Computed side-chain swaps in a two-helix minibinder against a ribosome silencing factor

The surface covered by the binder combines nonpolar side chains from helices, strands and loops with a scatter of acidic groups. It belongs to the ribosome silencing factor of an unclassified Marinicella, a member of a family that hinders the joining of ribosomal subunits. All judgments of binding here come from a computed estimate of the interface, and the structures are modelled too; nothing was measured.

Target sequence: MQKIKQLTEETTKAVHHIILESLEDAKAQEITVLDVSHLTSITDHMIICNGTSARHMHSMAKKVIDAIRESGFHIMTTEGFGSSDWLIVDCGDAVVHIMSKDSRGFYHLEGLWDIKLAAE

Starting binder sequence: MNLNRKEKKIRLKNAKELFDKTSDQLKPIIEEAIKNVGDKEKFESLIELIGYYTRLLKRFAKEIKELEKELKQ

In silico complex, binder last:
Amino acid sequence: MQKIKQLTEETTKAVHHIILESLEDAKAQEITVLDVSHLTSITDHMIICNGTSARHMHSMAKKVIDAIRESGFHIMTTEGFGSSDWLIVDCGDAVVHIMSKDSRGFYHLEGLWDIKLAAE
Amino acid sequence: MNLNRKEKKIRLKNAKELFDKTSDQLKPIIEEAIKNVGDKEKFESLIELIGYYTRLLKRFAKEIKELEKELKQ
Repeated sequence: MQKIKQLTEETTKAVHHIILESLEDAKAQEITVLDVSHLTSITDHMIICNGTSARHMHSMAKKVIDAIRESGFHIMTTEGFGSSDWLIVDCGDAVVHIMSKDSRGFYHLEGLWDIKLAAE
Repeated sequence: MNLNRKEKKIRLKNAKELFDKTSDQLKPIIEEAIKNVGDKEKFESLIELIGYYTRLLKRFAKEIKELEKELKQ
């Protein structure tokens, strides 16, 4: 019952704060945090950032994954780990996109979640 | 949490828009994968991203179905 022992029962620290701290420690660039909890119940925060190389991006992803697990949260999935362009770490309440600068500009991922048509 | 009827209608509208936008984003990812079939690592990474977006579409579709059911009551 590892999920029950984590800080969420006795501490209100949100997993996206843990992720942000690990990204800062890993020297991630251009960190953007989007609160999407008002749009959907699927996740609460989308975090998008740049790495400067494939090695840097994988190091960032590893630090994020380790920090999430050490805090007692669960990783739902990881994607793109064999690439130099785009890695995803999804822990449910937050989703992290680690991208190269070029792929971030090409896919315009932030525009997907910038929805104002039916804001609460 | 128990959403009232007005809140459920807003969430339903949002879920439908997110489904449509996610479907739109999936198209360029698929096109990029096709362009890169000869680059094994890039192709397989793009296939993983397609899989992630497909699962996202399924989650939005489930939310749409559940909200439509609740609003019919």

On the target, F106, Y107, L112 and W113 lie in helices, E79, W86, I88 and D90 in strands, and T40, S41, G80 and S83 in loops. The binder is a 73-residue minibinder whose swaps fall in its helices 1 and 2. The starting design had no confidently modelled placement on the target, so its contacts could not be described. Each variant was built on the running best.

1. The first variant combined Y52F and F60Y, both in binder helix 2. Predicted binding was reduced, and the start remained the running best. Y52F removed a hydroxyl and F60Y added one. Neither design had a dependable placement, so contacts could not explain the drop or divide it between the swaps.

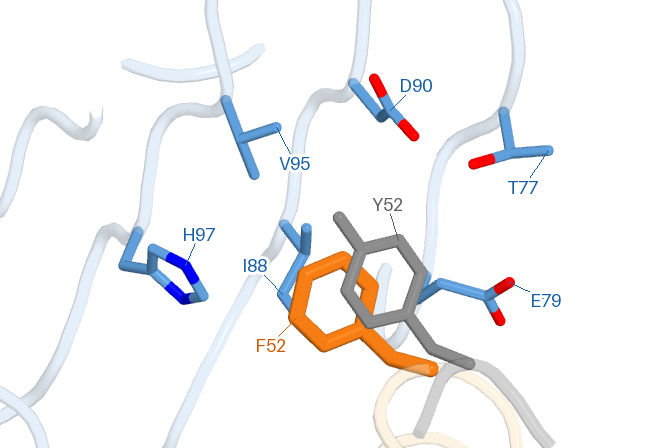
Close-up of Y52F with target residues T77, E79, I88, D90, V95 and H97; the old side chain is gray, the new one orange and the target's residues blue. In every panel, a dashed line is a polar contact in that particular model; the text follows the consensus of the predictions, so the two can differ.

2. E32D in helix 1 was paired with Y52Q in helix 2. The result was again reduced predicted binding, and the start was kept. E32D shortened an acid, while Y52Q exchanged an aromatic ring for a smaller polar group. With no reliable placement before or after, the cause stayed open.

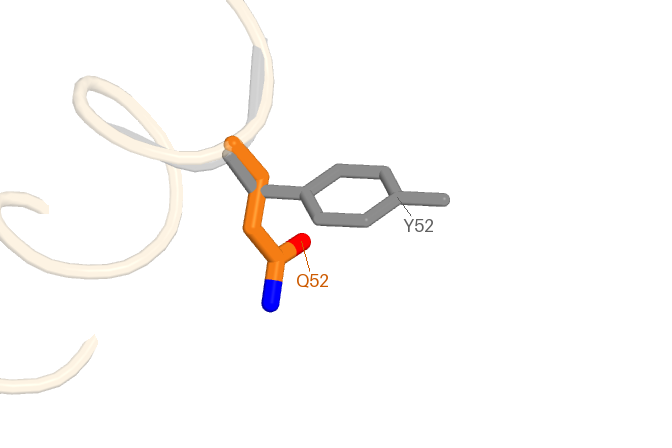
Close-up of Y52Q, the old binder laid onto the new pose, with no target residue close enough to be drawn.

3. The next variant carried P28K in helix 1 and S45A in helix 2. Predicted binding was greatly improved, and both swaps were carried forward. The model now had a confident placement: K28 hydrogen-bonded through its side chain to the backbone of target F106 and lay against F106 and Y107, while A45 sat against G80 and S83. Proline commonly disturbs helices, so its removal may have helped, but the two swaps were not separated.

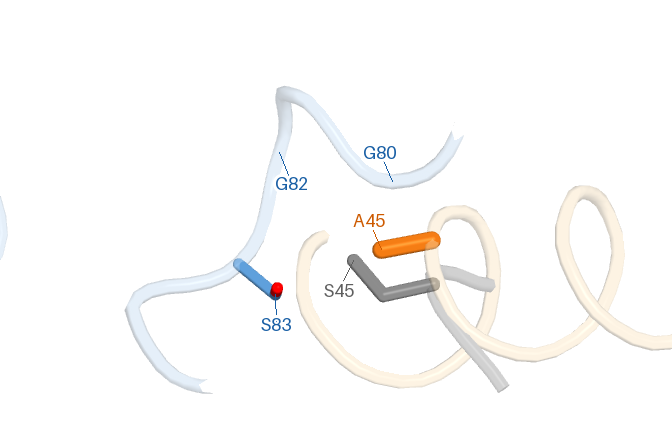
Close-up of S45A with target residues G80, G82 and S83.

4. E63S, in helix 2, was tested alone. Predicted binding was essentially unchanged, and the running best stayed in place. E63 had hydrogen-bonded to target T40 and S41 and rested against T40; S63 kept only a marginal contact with S41, and binder F60 lost its contact with T40. The contacts alone would suggest a loss, so they do not explain the level result.

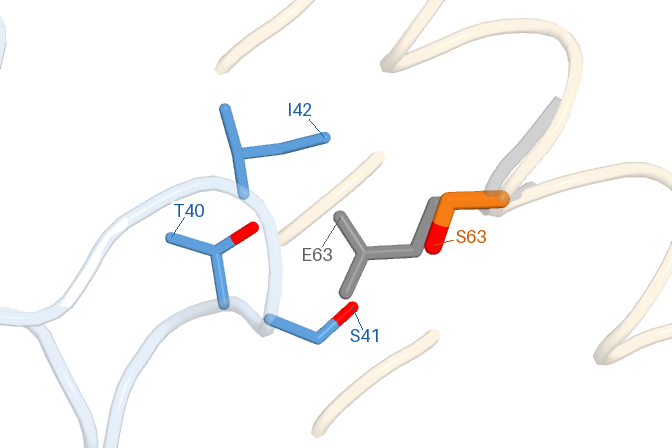
Close-up of E63S with target residues T40, S41 and I42.

5. R11H and L18E, both in helix 1, were introduced together. Predicted binding was greatly reduced, so neither was kept. R11 had hydrogen-bonded to the backbone of target S37 and H38, and L18 had nestled against T40, W113 and I115. The variant lost its confident placement. A charged glutamate probably suited L18's largely nonpolar surroundings poorly, although R11H may have contributed.

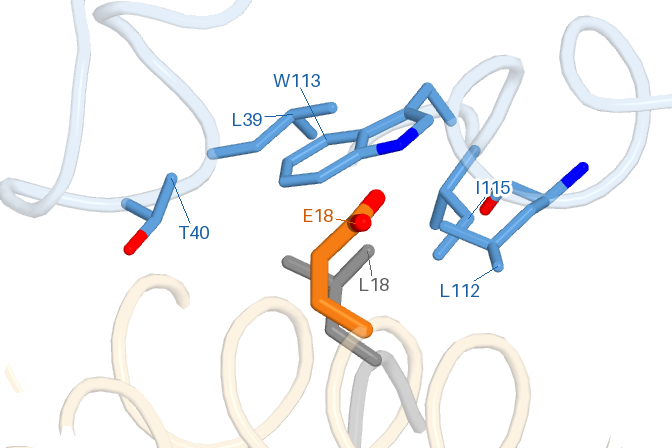
Close-up of L18E, the variant laid onto the earlier design's pose, with target residues L39, T40, L112, W113 and I115.

6. R11K in helix 1 came with E48R in helix 2. This variant had greatly reduced predicted binding, and the running best was retained. R11 had reached the backbone of target S37 and H38; E48 had touched E79, despite their like charges, and hydrogen-bonded to the backbone of G80. The confident placement disappeared. R11K preserved positive charge and E48R removed the like-charge pairing, so simple charge matching does not account for the loss.

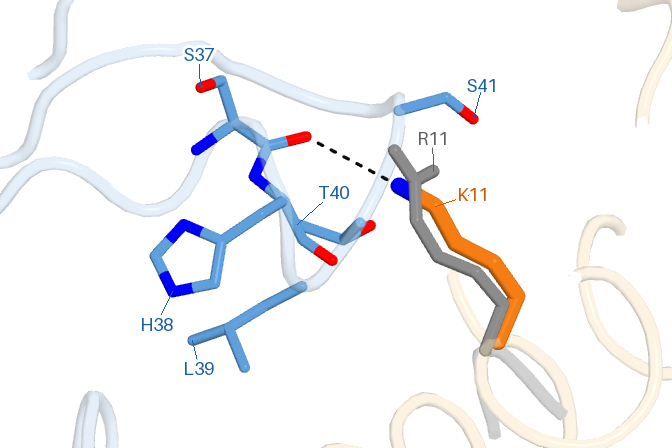
Close-up of R11K with target residues S37, H38, L39, T40 and S41.

7. K21G was a single swap in helix 1. Predicted binding was improved, and G21 entered the running best. K21 had hydrogen-bonded to the backbone of target G111 and lain along L112; G21 only grazed L112. Binder L18 gained contact with L112, while Q25 lost contact with Y107. Removing the bulky lysine may have made room for leucine against leucine.

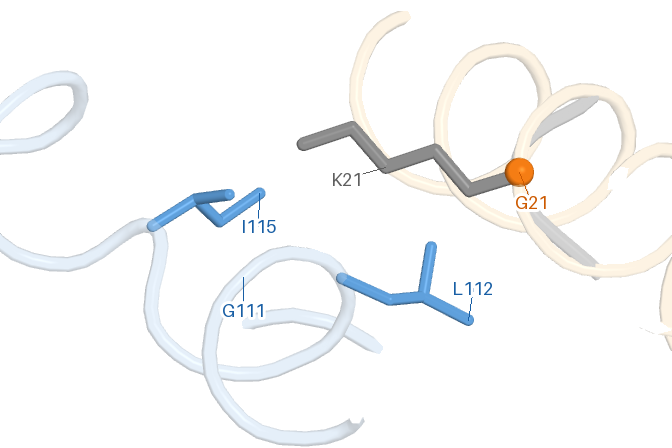
Close-up of K21G with target residues G111, L112 and I115.

8. K42E and E48A were made together in helix 2. Predicted binding was reduced, leaving the running best as it was. K42 had formed a salt bridge with target D85; E42 instead placed like charge near D85, though it hydrogen-bonded to S83. A48 gave up the hydrogen bond to G80's backbone and most of the contact with E79. The charge reversal near D85 is a plausible cause, but E48A was not isolated.

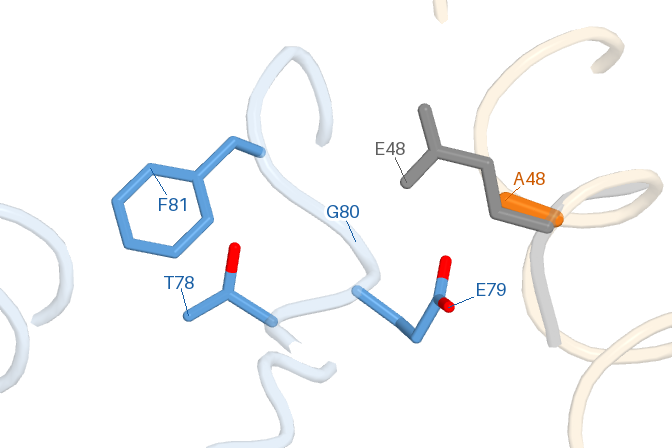
Close-up of E48A with target residues T78, E79, G80 and F81.

9. L49M was tested alone in helix 2. Predicted binding was essentially unchanged, and L49 was retained. L49 had lain against target W86 and I88; M49 kept both and also touched E79 and L87. The two side chains are both nonpolar and similar in size, which may be why the swap was tolerated.

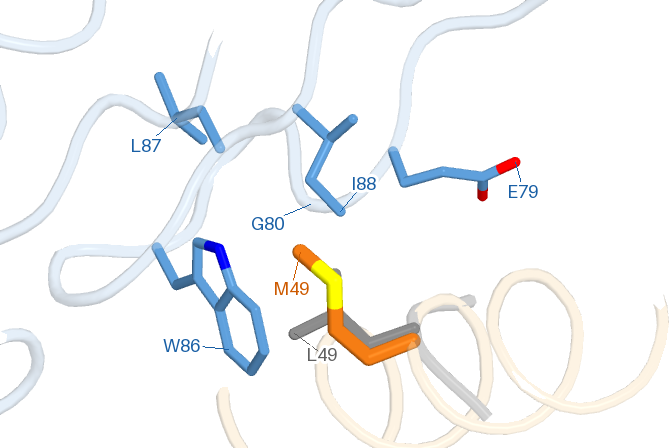
Close-up of L49M with target residues E79, G80, W86, L87 and I88.

10. E17Q in helix 1 was joined by Y53E in helix 2. Predicted binding was reduced, and the previous design stayed ahead. E17 had made only slight contact with target L112 and I115, whereas Q17 settled against I115. Y53 had stacked its bulk against W86, a contact that E53 largely lost. Losing an aromatic partner for tryptophan may have outweighed the gain at position 17.

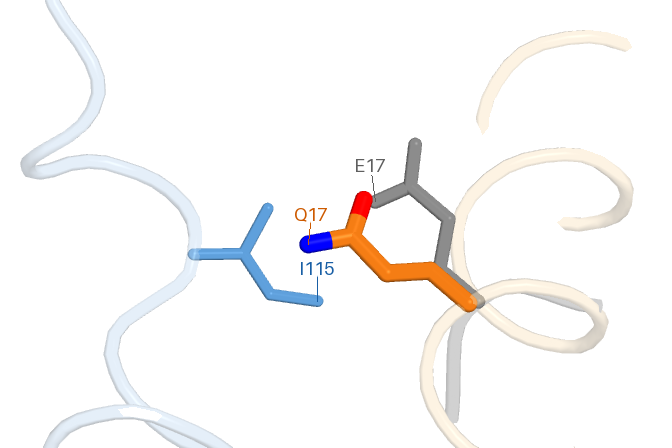
Close-up of E17Q with target residue I115.

11. The next pair was R11Q in helix 1 and Y53R in helix 2. Predicted binding was greatly reduced, and both swaps were dropped. The running best had R11 hydrogen-bonded to the backbone of target S37 and H38 and Y53 against W86; the variant had no dependable placement. Loss of the aromatic ring beside W86 may have contributed, but R11Q changed at the same time.

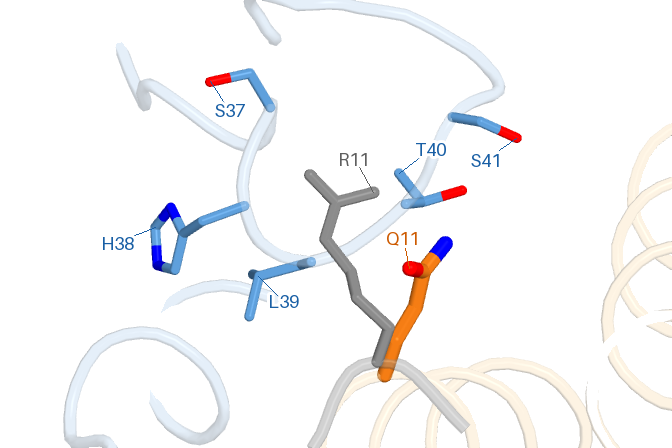
Close-up of R11Q with target residues S37, H38, L39, T40 and S41.

12. K28Q in helix 1 and A45R in helix 2 formed the next variant. Its predicted binding was greatly reduced, so K28 and A45 remained. Q28 still touched target Y107, as K28 had. A45 had fitted against G80 and S83, but R45 kept only S83. Elsewhere, binder R59 gained a salt bridge with D90 while K42 lost its own with D85. A large, charged arginine may have been too much for the space A45 occupied.

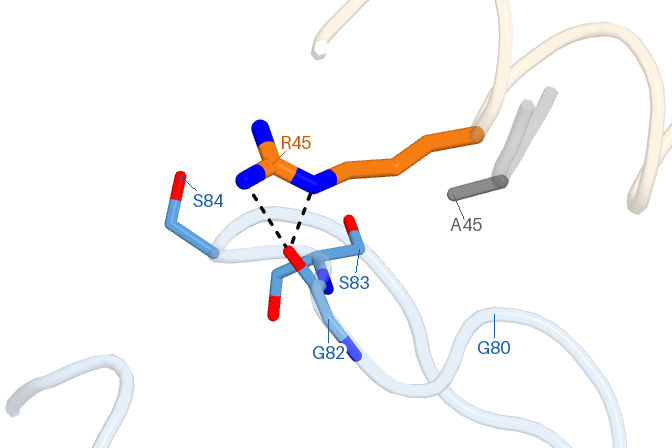
Close-up of A45R with target residues G80, G82, S83 and S84.

13. Q25E in helix 1 was combined with R59N in helix 2. Predicted binding was greatly reduced, and the running best did not change. The Q25 side chain had hydrogen-bonded to the backbone of target Y107 and touched L112; the R59 side chain had done the same with the backbone of I42 and rested on I42 itself. The variant had no confident placement. Q25E added a charge and R59N removed one, but their effects cannot be separated.

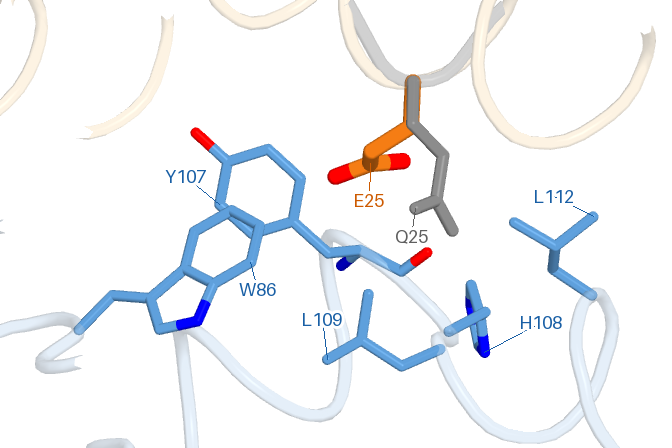
Close-up of Q25E, the variant laid onto the earlier design's pose, with target residues W86, Y107, H108, L109 and L112.

14. E17D, in helix 1, was tried alone. Predicted binding was essentially unchanged, and E17 was kept. E17 had only grazed target L112 and I115; D17 only grazed L112. The swap kept the negative charge and altered a marginal contact, which may explain its small effect.

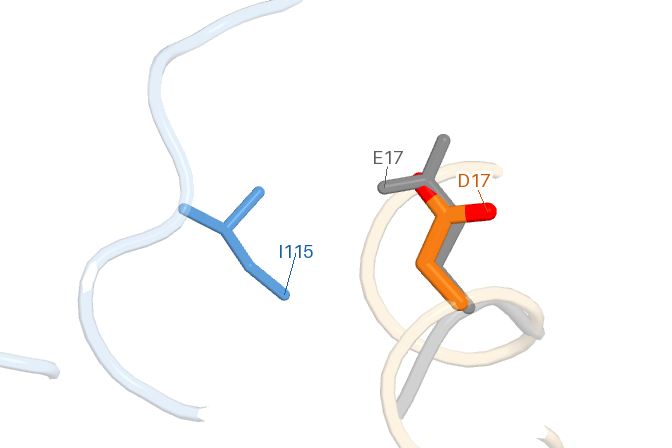
Close-up of E17D with target residue I115.

15. Y52T was a single swap in helix 2. Predicted binding was greatly reduced, and Y52 was retained. Y52 had spread over target T77, E79, I88 and D90 and hydrogen-bonded to D90; with T52 the confident placement vanished. Threonine keeps a hydroxyl but is much smaller and has no ring, so lost size and aromatic surface are the likely cause.

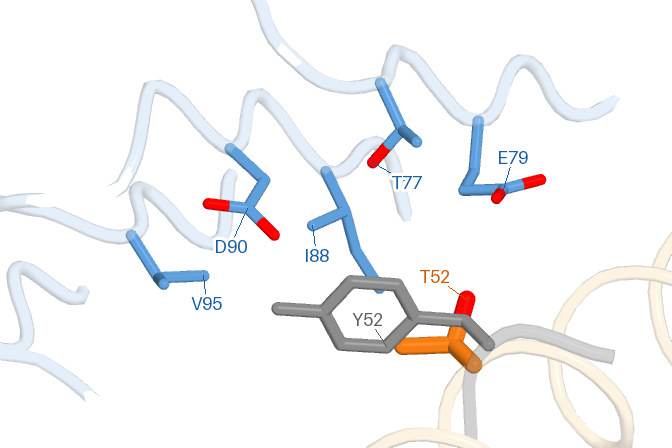
Close-up of Y52T with target residues T77, E79, I88, D90 and V95.

16. A45H and E63N were paired in helix 2. Predicted binding was reduced, and the running best stood. H45 kept contact with target G80 and S83, added G82 and hydrogen-bonded to the backbone of F81. N63 lost E63's hydrogen bonds to T40 and S41, keeping a faint contact with S41. The extra contacts at H45 did not yield a gain; its bulk may have been unfavorable, though E63N could also have mattered.

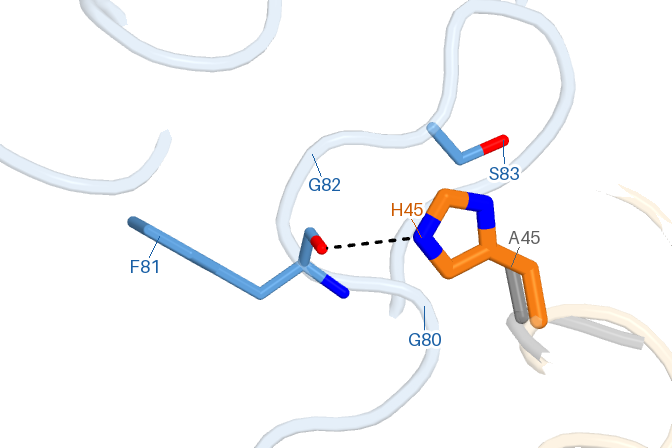
Close-up of A45H with target residues G80, F81, G82 and S83.

17. A15V in helix 1 was combined with L49I in helix 2. Predicted binding was improved, and both swaps joined the running best. A15 had no steady target contact, whereas V15 reached T40. I49 kept L49's contacts with W86 and I88 and added G80. Binder R11 also gained L39 and T40, and L18 gained L39. Added nonpolar surface at position 15 may have helped, but the swaps were not tested apart.

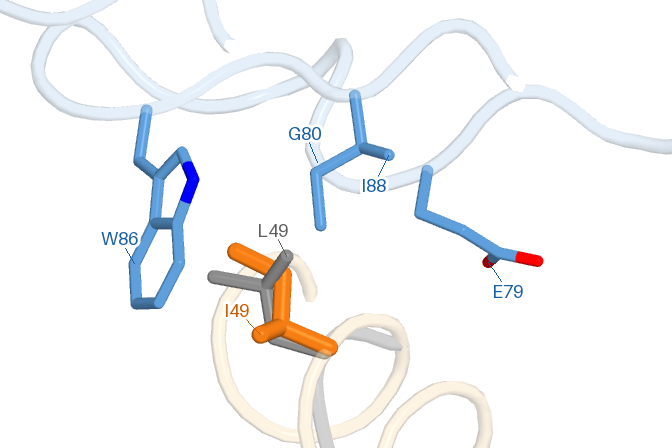
Close-up of L49I with target residues E79, G80, W86 and I88.

18. R11M in helix 1 was made with E48G in helix 2. Predicted binding was essentially unchanged, so the running best was kept. M11 lost R11's hydrogen bonds to the backbone of target S37 and H38, but held L39 and T40 and touched H38. G48 lost the hydrogen bond to G80's backbone and most contact with E79. Methionine's retained nonpolar contacts may have offset the lost polar ones.

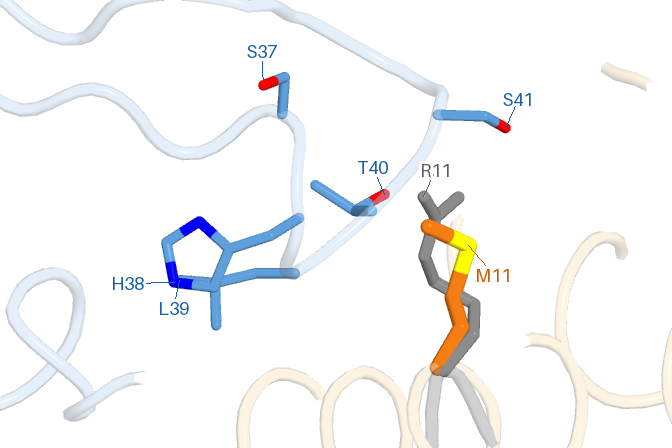
Close-up of R11M with target residues S37, H38, L39, T40 and S41.

The overall best was the variant with A15V and L49I, which also carried K21G, P28K and S45A. Its predicted binding was greatly improved over the start, and its modelled placement was confident.

Final binder sequence: MNLNRKEKKIRLKNVKELFDGTSDQLKKIIEEAIKNVGDKEKFEALIEIIGYYTRLLKRFAKEIKELEKELKQ

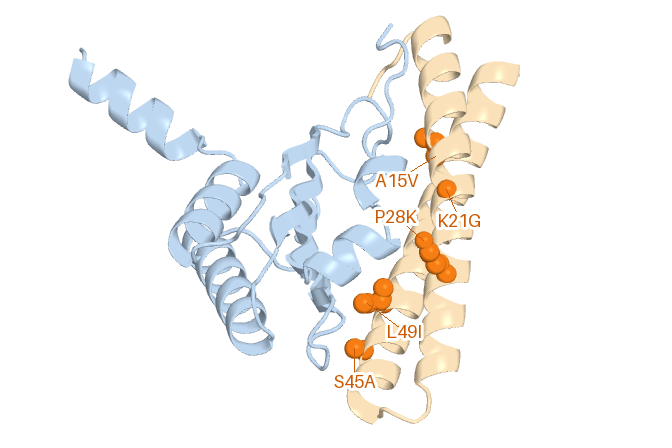
The whole final complex, with the target pale blue, the binder pale orange and the side chains that differ from the start as orange spheres.

What this target wants from a binder, as far as the predictions show, is a nonpolar and aromatic core with selected polar contacts around it. The clearest single position was 52: the predictions favor tyrosine over target T77, E79, I88 and D90, and threonine there was strongly disfavored. An aromatic residue at 53, facing W86, and a nonpolar one at 18, near L39, T40, L112, W113 and I115, also appear favorable, although their charged replacements were tested only in pairs. Position 49 accepted leucine or methionine, and isoleucine was part of an improved pair.

Position 45 seems to want a small side chain beside G80 and S83; arginine and histidine both accompanied losses. Lysine at 42 suits D85, and acid there is best avoided. Lysine at 28, glutamine at 25 and arginine at 59 are reasonable choices for reaching target backbone, but their separate contributions remain unresolved. Glycine at 21 was favored over lysine on its own, and valine at 15 was favored only alongside L49I.

Some positions looked more forgiving. Aspartate at 17 and serine at 63 each left the prediction level. At 11, methionine was tolerated alongside E48G, whereas histidine, lysine and glutamine appeared only in losing pairs, so the need for arginine is uncertain. At 48, the results varied with the accompanying swap. Contact gains alone were an unreliable guide: the predictions favor matching size and charge to each part of the surface.